A binder to this HIRAN domain-containing protein from unclassified Candidatus Arthromitus faces a mixed surface: oily side chains that favor burial lie beside charged and polar groups that need partners once water is displaced.

Target: MHDIYTAIIQTGFNKSKRILNLGEEVILLKEPENNYDSEAISCVVPSVGKIGYVINNFRTLPIGCFSAGRIYDMFKVGIFAETKFIVNNISILKLNLESRNILNDIYKSSFSNLF

Starting antibody Fv: VH: QVQLVESGGGVVQPGRSLRLSCAASGFTSKVFTEHWVRQTTGKGLEWVAIINNIIDKEYYADSVKGRLTISRDNSKNTLYLQMNSLRVEDTALYYCARADINSKTASNLLEIWGQGTMVTVSS VL: DIQMTQSPSTLSASVGDRVTITCRASQSVDDYLAWYQQKPGKAPNLLIYKASTLQSGVPSRFSGSGSGTEFTLTISSLQPDDFATYYCQQYYSGYTFGQGTRVEIK

Folding the sequences together gives this model.
């Protein structure tokens, strides 16, 4: 299987406050309750929280990256990814496809009937 | 070596407040859930609350909703349980527990427990 | 909340006995069930998760079975170290423990 790259855009980006570094592992989490996008996938940095979303607009999506809609069915709940490239509020992430099932049970047991 | 240490327990009167702390050390995982679980001789183990560092949401047992608040100070690696409007039935040994998660494994199971801190609510 | 009921509440047994503890859920929890052992003055210790998977370091004399609403913990040959209280716990929706089963020396 070839490597899968996607891109996130940070919400509330502040150029003077760098919150993501090259090589940093992040978590991509589905937000099925998102009122603005049924394919919304948030980006969470441990110890910081939610920093943005996977881009789901082909006009702003970097060349060679998969949109949120294209990766949505590659995992059930969440997936780990590694930061490979950062330009301002946009970061390119490499999906860790082997992690596609790691978060399934934690959401099931922690949140399944509370959503 | 991983460790959870609870503190802040004591004897208090009904209606008063108390804050429990759980200091974590030795953990290398940056993705985890942390829980409060309480125990009495009459009712055994009762789960109280969960927080995680993945989603900004906390969850509570119905018996404690609105009175107990779980929170975390990431800079101190410390979990808290703020206990308000305490009742006699809140008397218990309070444990914190943790499930670590990484990209190679996933667990929502309470593998690591503290030794507990005792809360006694009596008039 | 999903209610978890264990039976028996107390069990007297001798070293070498086969011991079976049951746990019943008020509604299906699939296989999201764990078993814990607790000794006096100590925190609970995870034995089994996903109904039948042994935690690392747990002796093979422990086994779990069941799915849905009915589960069992079996100790095939009771050892002196196994006299303790055992709890089941569902983690399908929230977390709910059974009331516990105390295994005592006969």
């Amino acid at each position: 299987m070839h490597d899968i790259y996607t891109a996130i855009i940070q919400t509330g980006f502040n150029k003077s406050k760098r919150i993501l570094n090259l090589g940093e592992e992040v978590i991509l989490l589905k937000e099925p309750e998102n009122n603005y996008d049924s394919e919304a996938i948030s980006c969470v940095v441990p110890s910081v929280g939610k920093i943005g979303y996977v881009i789901n607009n082909f006009r702003t999506l970097p060349i060679g990256c998969f949109s949120a809609g294209r990766i949505y069915d590659m995992f059930k709940v969440g997936i780990f990814a590694e930061t490979k490239f950062i330009v301002n509020n946009i970061s390119i992430l490499k999906l860790n496809l082997e992690s596609r099932n790691i978060l399934n049970d934690i959401y099931k047991s922690s949140f399944s009937n509370l959503f | 070596q991983v460790q959870l240490v609870e503190s802040g327990g004591g004897v208090v009167q009904p209606g008063r407040s108390l804050r429990l702390s759980c200091a974590a050390s030795g953990f290398t995982s940056k993705v985890f859930t942390e829980h409060w679980v309480r125990q009495t001789t009459g009712k055994g183990l009762e789960w109280v609350a969960i927080i995680n560092n993945i989603i900004d949401k906390e969850y509570y047992a119905d018996s404690v909703k609105g009175r107990l608040t779980i929170s975390r100070d990431n800079s101190k690696n410390t979990l808290y349980l703020q206990m308000n409007s305490l009742r006699v039935e809140d008397t218990a040994l309070y444990y914190c527990a943790r499930a670590d998660i990484n990209s190679k494994t996933a667990s929502n199971l309470l593998e690591i427990w503290g030794q507990g801190t005792m809360v006694t609510v009596s008039s | 909340d999903i209610q978890m009921t264990q039976s028996p509440s107390t069990l007297s047994a001798s070293v070498g006995d086969r011991v079976t503890i049951t746990c019943r859920a008020s509604q299906s929890v699939d296989d999201y069930l764990a078993w814990y052992q607790q000794k006096p003055g100590k925190a609970p210790n995870l034995l089994i998760y996903k109904a039948s998977t042994l935690q690392s370091g747990v002796p093979s004399r422990f086994s779990g079975s069941g799915s849905g609403t009915e589960f069992t913990l079996t100790i095939s040959s009771l050892q002196p170290d196994d006299f303790a209280t055992y709890y089941c716990q569902q983690y399908y929706s929230g977390y709910t423990f059974g009331q516990g089963t105390r295994v005592e020396i006969k």

All structures and binding effects here come from computation, not measurement. Numbering is sequential along each chain, and residues without a VH or VL label belong to the target. Each trial mutates the parent, the best design so far.

Initially, VH I54, I55 and I101 cover a hydrophobic patch including I27, L29 and I106. VH S103 hydrogen-bonds to E25, and VL Y32 to D105.

## Trial 1

For VH K57Y with VL Y95Q, computed binding is essentially unaltered, so the parent stays. The VH lysine only grazes E33, whereas the tyrosine rests against S110. The VL glutamine gives up faint contacts with S109 and S110. The pose shifts and VH S103 loses its bond to E25, so gains and losses may cancel.

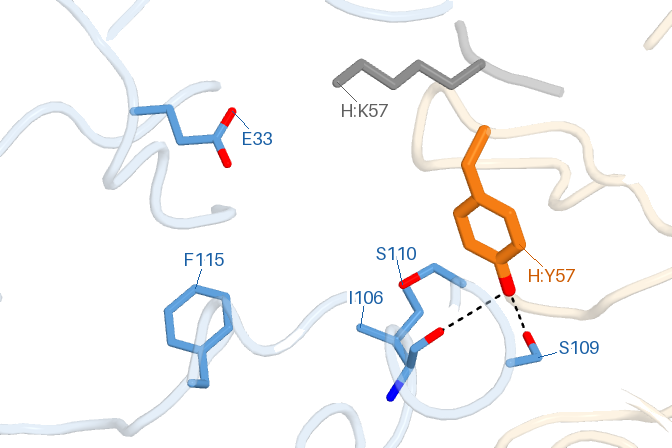
VH K57Y near E33, S109 and S110, with the old side chain gray, the new one orange and target residues blue. Dashes in these pictures mark polar contacts in a single prediction; the text goes by what most predictions agree on, which may be fewer bonds.

## Trial 2

Taken together, VH S103W and VH A106L appear to disfavor predicted binding and are dropped. The serine bonds to E25 and touches F80, while the alanine sits against I102. The variant cannot be placed reliably, so crowding by the larger side chains and loss of the hydroxyl are only plausible causes.

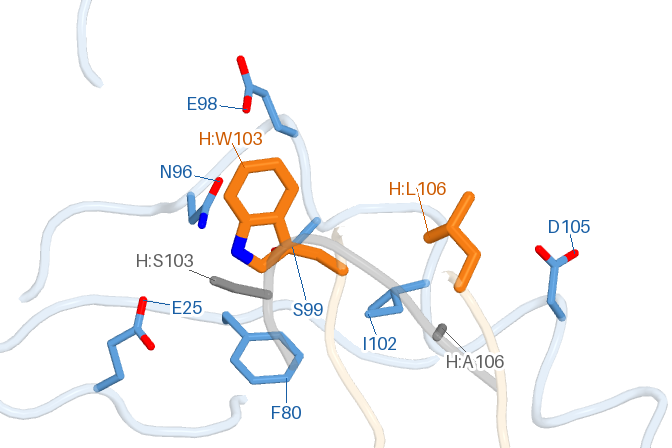
VH S103W and VH A106L near E25, F80 and I102.

## Trial 3

VH K30A with VH V31A has the predicted advantage over the parent and replaces it. Both original residues touch P46, and the valine also meets I27; the alanines keep little of this. Trimming CDR-H1 may let the antibody settle differently: VH F32 now reaches F80 and L103, and VH N52 bonds to the I106 backbone, although VH S103 leaves E25 and F80.

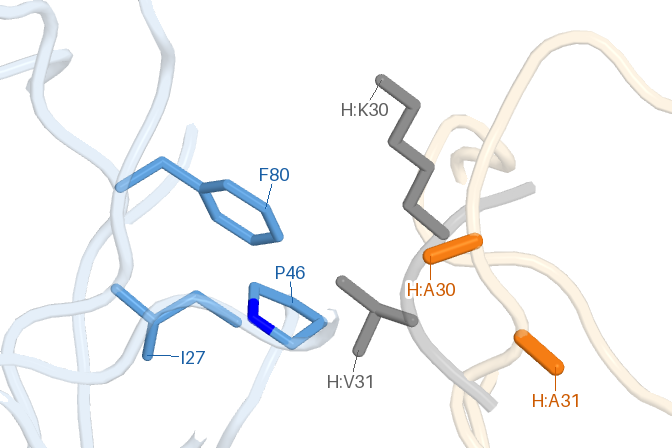
VH K30A and VH V31A near I27, P46 and F80.

## Trial 4

Binding is computed to tighten with VH F32Y and VH Y59L, and both are kept. The ring at VH 32 moves from F80 and L103 to I106. The leucine retains contact with S110 and F111 but cannot make the tyrosine's bond to the S110 backbone. In the shifted pose, VH S103 regains E25 and F80, which may contribute. Neither mutation can be credited alone.

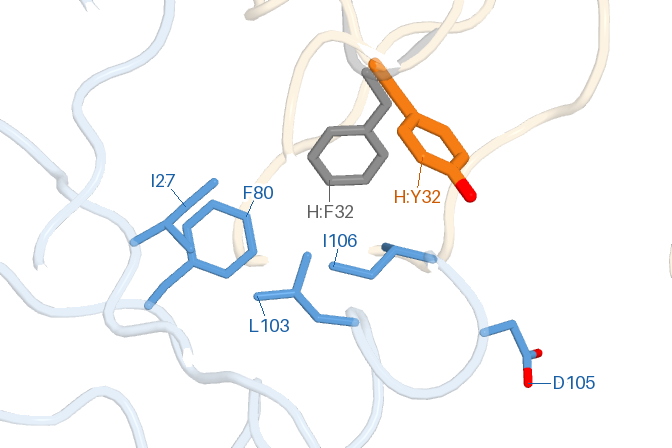
VH F32Y near F80, L103 and I106.

## Trial 5

As a set, VH Y32V, VH I55W and VH S103L appear to disfavor modelled binding and are discarded. The tryptophan adds L29, V77 and F111 to the isoleucine's contacts with I106 and Y107. However, the valine scarcely reaches I106, and the leucine cannot hydrogen-bond to E25. Broader hydrophobic coverage apparently fails to offset the losses as the pose moves.

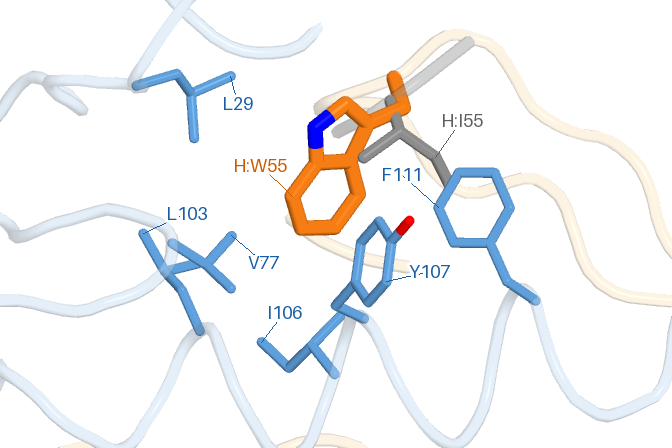
VH I55W among L29, V77, I106, Y107 and F111.

## Trial 6

Against VH I55F, VH I101L and VL Y32W together, the parent holds a large predicted advantage and stays. Its two isoleucines cover I106, Y107, F80 and L103, while its VL tyrosine bonds to D105 and touches K108. The replacements remain largely hydrophobic, so altered shape or the lost hydroxyl may matter, but no dependable pose emerges to show which.

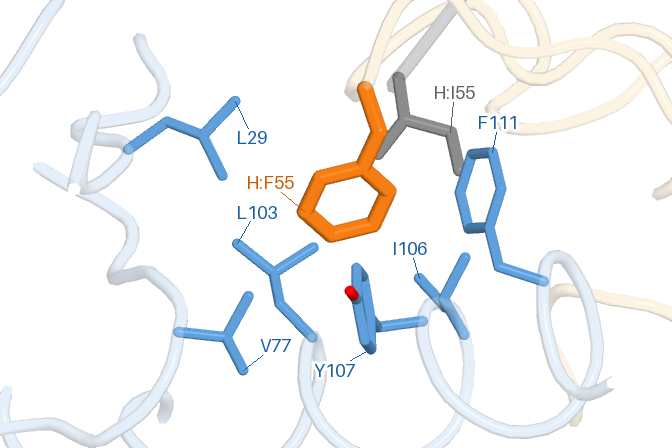
VH I55F near L29, I106 and Y107.

## Trial 7

The computed result for VH N52A with VH L59Y is much weaker binding, and neither is kept. In the parent, the asparagine bonds to the I106 backbone and the leucine lies against S110 and F111. The variant's placement is uncertain. Since earlier designs accommodate tyrosine at VH 59, losing the asparagine's amide is the likelier culprit.

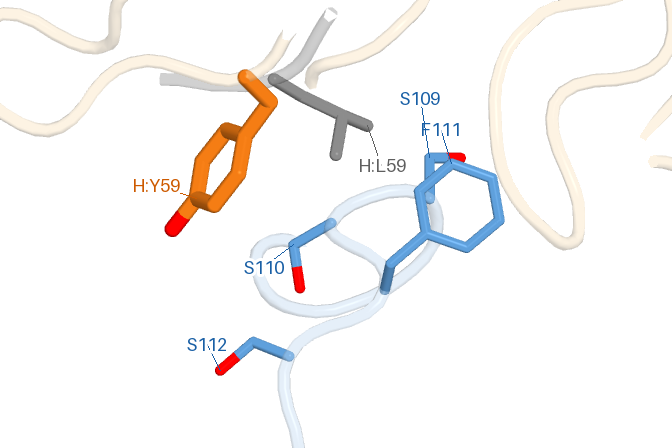
VH L59Y laid onto the parent's pose, near S110 and F111.

## Trial 8

Together, VH A30V and VL K50N appear to disfavor predicted binding strongly, so the parent remains. The valine adds S47 to the alanine's P46 contact, and the asparagine loses the lysine's marginal contact with D105. Elsewhere, VH I55 leaves I106, and VH S103 leaves E25 and F80. These indirect losses may matter, as the local changes hardly explain so large a drop.

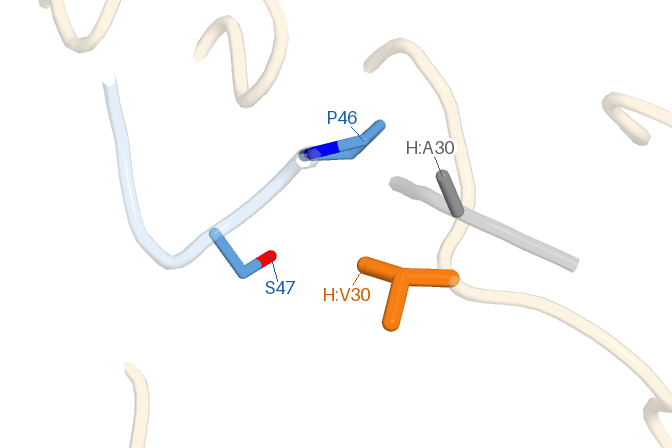
VH A30V beside P46 and S47.

## Trial 9

Comparing VH Y32F, VL Y91I and VL Y92F with the parent, predicted binding favors the parent, which stays. The VH ring still meets I106, and both VL positions still bond to S109 through their backbones, which needs no particular side chain. VH S103 again loses E25 and F80, though the contacts do not show how removing three hydroxyls would cause that.

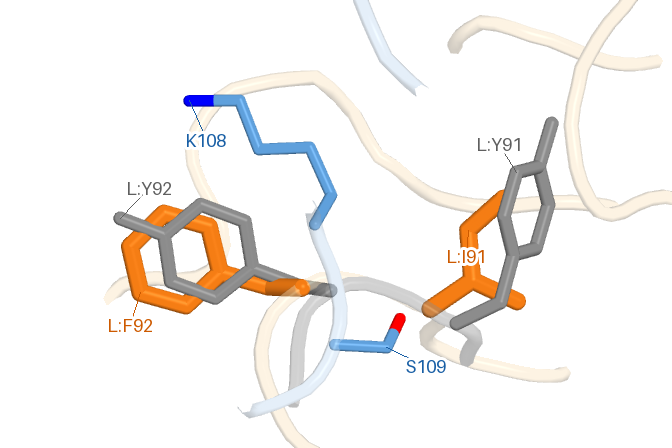
VL Y91I and VL Y92F near K108 and S109.

## Trial 10

Computed binding is far weaker for VL Y91N with VL S93W, and the pair is dropped. VL 91 loses its backbone bond to S109. Where the serine touches F111, the tryptophan spreads across K76, V77, N104, K108 and S112. The pose shifts and both VH Y32 and VH I55 leave I106, suggesting that the new contacts come at the hydrophobic patch's expense.

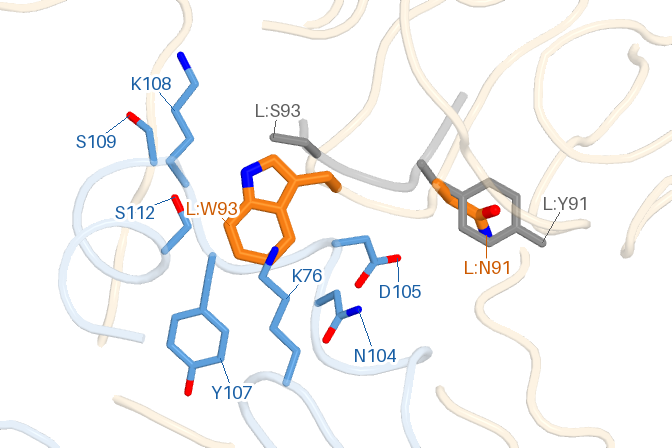
VL S93W and VL Y91N near K76, K108 and S109, with the parent laid onto the variant's pose.

## Trial 11

In combination, VH I55V and VH K57W appear strongly unfavorable for predicted binding and are set aside. Valine shortens a side chain that rests on I106 and Y107, while tryptophan adds bulk where lysine has no lasting contact. Without a trustworthy pose, either could be responsible.

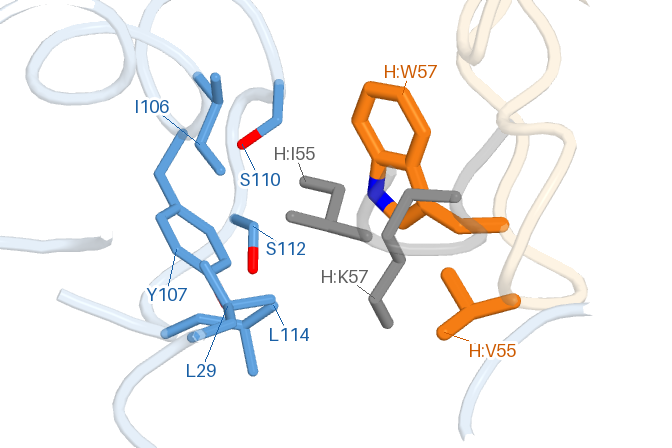
VH I55V and VH K57W laid onto the parent's pose, near I106, Y107 and S110.

## Trial 12

VH L59Y, VH N102S and VL Y91R together hold the predicted edge, giving a new parent. The pose shifts, and the tyrosine trades the leucine's S110 and F111 contacts for K108, S109 and a bond to the Y107 backbone. VH 102, previously brushing F80 and I102, bonds through its backbone to N113. VL 91 loses its S109 bond, and the arginine only skims the target.

VH T33 now meets F111 and VH N53 bonds to S47, so the gain may come from the overall rearrangement. VH L59Y also occurs in trial 7, so its companions evidently matter.

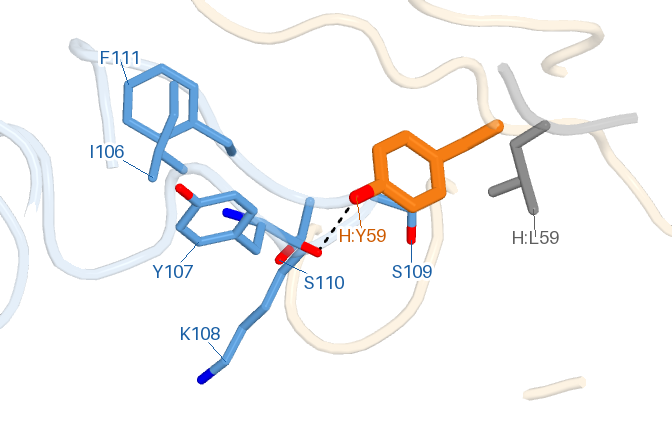
VH L59Y alongside Y107, K108 and S109.

## Trial 13

With VH S102T and VL R91Y, computed binding weakens, and the parent is retained. VH 102 loses its backbone bond to N113, perhaps because threonine's branch alters the loop. Like the arginine, the VL tyrosine touches the target only lightly. The departure of VH L109 from L114 and VL K50 from F115 may also count, despite new contacts elsewhere.

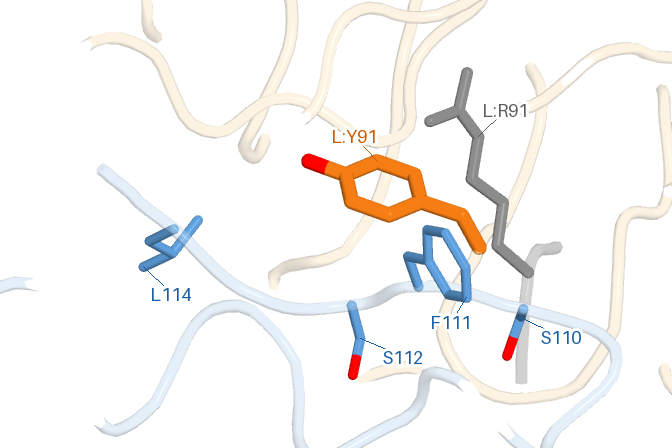
VL R91Y near S110, F111, S112 and L114.

## Trial 14

Jointly, VL Y49F and VL Y95R appear neutral for predicted binding, and the parent stays. The phenylalanine keeps L114 and adds F115, suggesting that the ring matters more than the hydroxyl. The arginine loses S110 but preserves a bond to the F111 backbone, so these may be roughly equivalent substitutes.

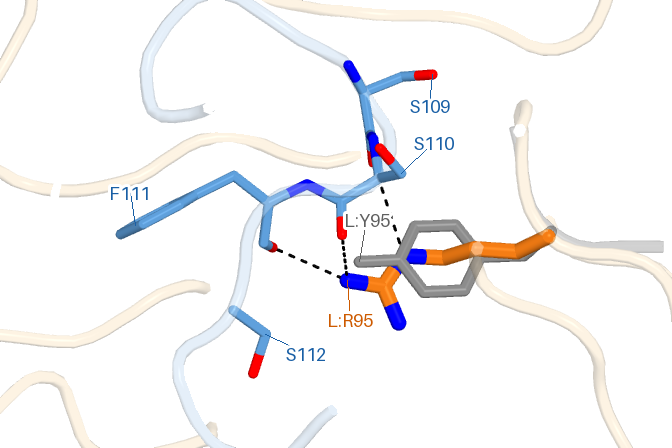
VL Y95R near S110 and F111.

## Trial 15

Between the parent and VH S103A with VH E111T, the predicted advantage goes to the parent. Alanine keeps F80 but cannot make the serine's bonds to E25 and N96, and the shorter threonine loses the glutamate's contact with L114. The pose also shifts, breaking the VH Y59 bond to Y107 and bringing VH K65 near the like-charged K108. Any of these could contribute.

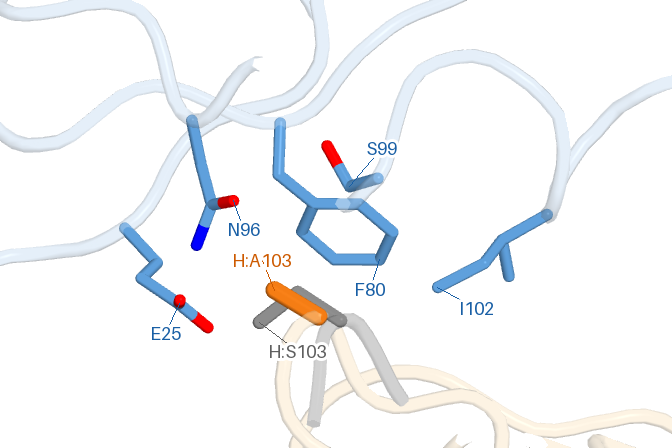
VH S103A near E25, F80 and N96.

## What the predictions favor

The best design comes from trial 12 and is predicted to bind far better than the start, with a confidently modelled interface. It carries VH K30A, VH V31A, VH F32Y, VH N102S and VL Y91R, while VH 59 has returned to tyrosine.

Best design: VH: QVQLVESGGGVVQPGRSLRLSCAASGFTSAAYTEHWVRQTTGKGLEWVAIINNIIDKEYYADSVKGRLTISRDNSKNTLYLQMNSLRVEDTALYYCARADISSKTASNLLEIWGQGTMVTVSS VL: DIQMTQSPSTLSASVGDRVTITCRASQSVDDYLAWYQQKPGKAPNLLIYKASTLQSGVPSRFSGSGSGTEFTLTISSLQPDDFATYYCQQRYSGYTFGQGTRVEIK

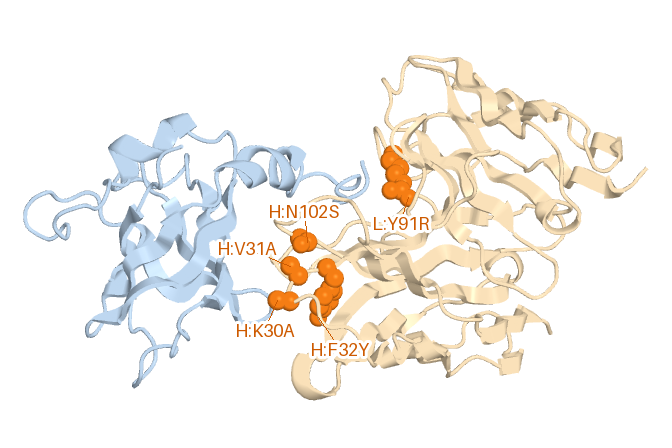
The whole complex, with the target pale blue, the antibody pale orange and side chains that differ from the start as orange spheres.

The predictions favor aliphatic side chains at VH I54 and VH I55 over I27, I106 and Y107, with VH T33 and VH I101 against F111. At the target's tail, VH L109, VH E111 and VL Y49 meet L114, while VL Y32 and VL K50 meet F115.

Polar partners complete the fit. The small hydroxyl of VH S103 serves E25 and N96, VH N53 and VH N74 bond to S47, and VH S102 bonds to N113 through its backbone. The tyrosines VH Y59 and VL Y95 reach the backbones of Y107 and F111.

The predictions also favor small residues at VH 30 and VH 31. They discourage replacing VH I55, VH S103 or VH Y32, and adding tryptophans merely to enlarge the interface. Because every trial combines mutations, these preferences are inferences about combinations, and each depends on the pose of the whole antibody.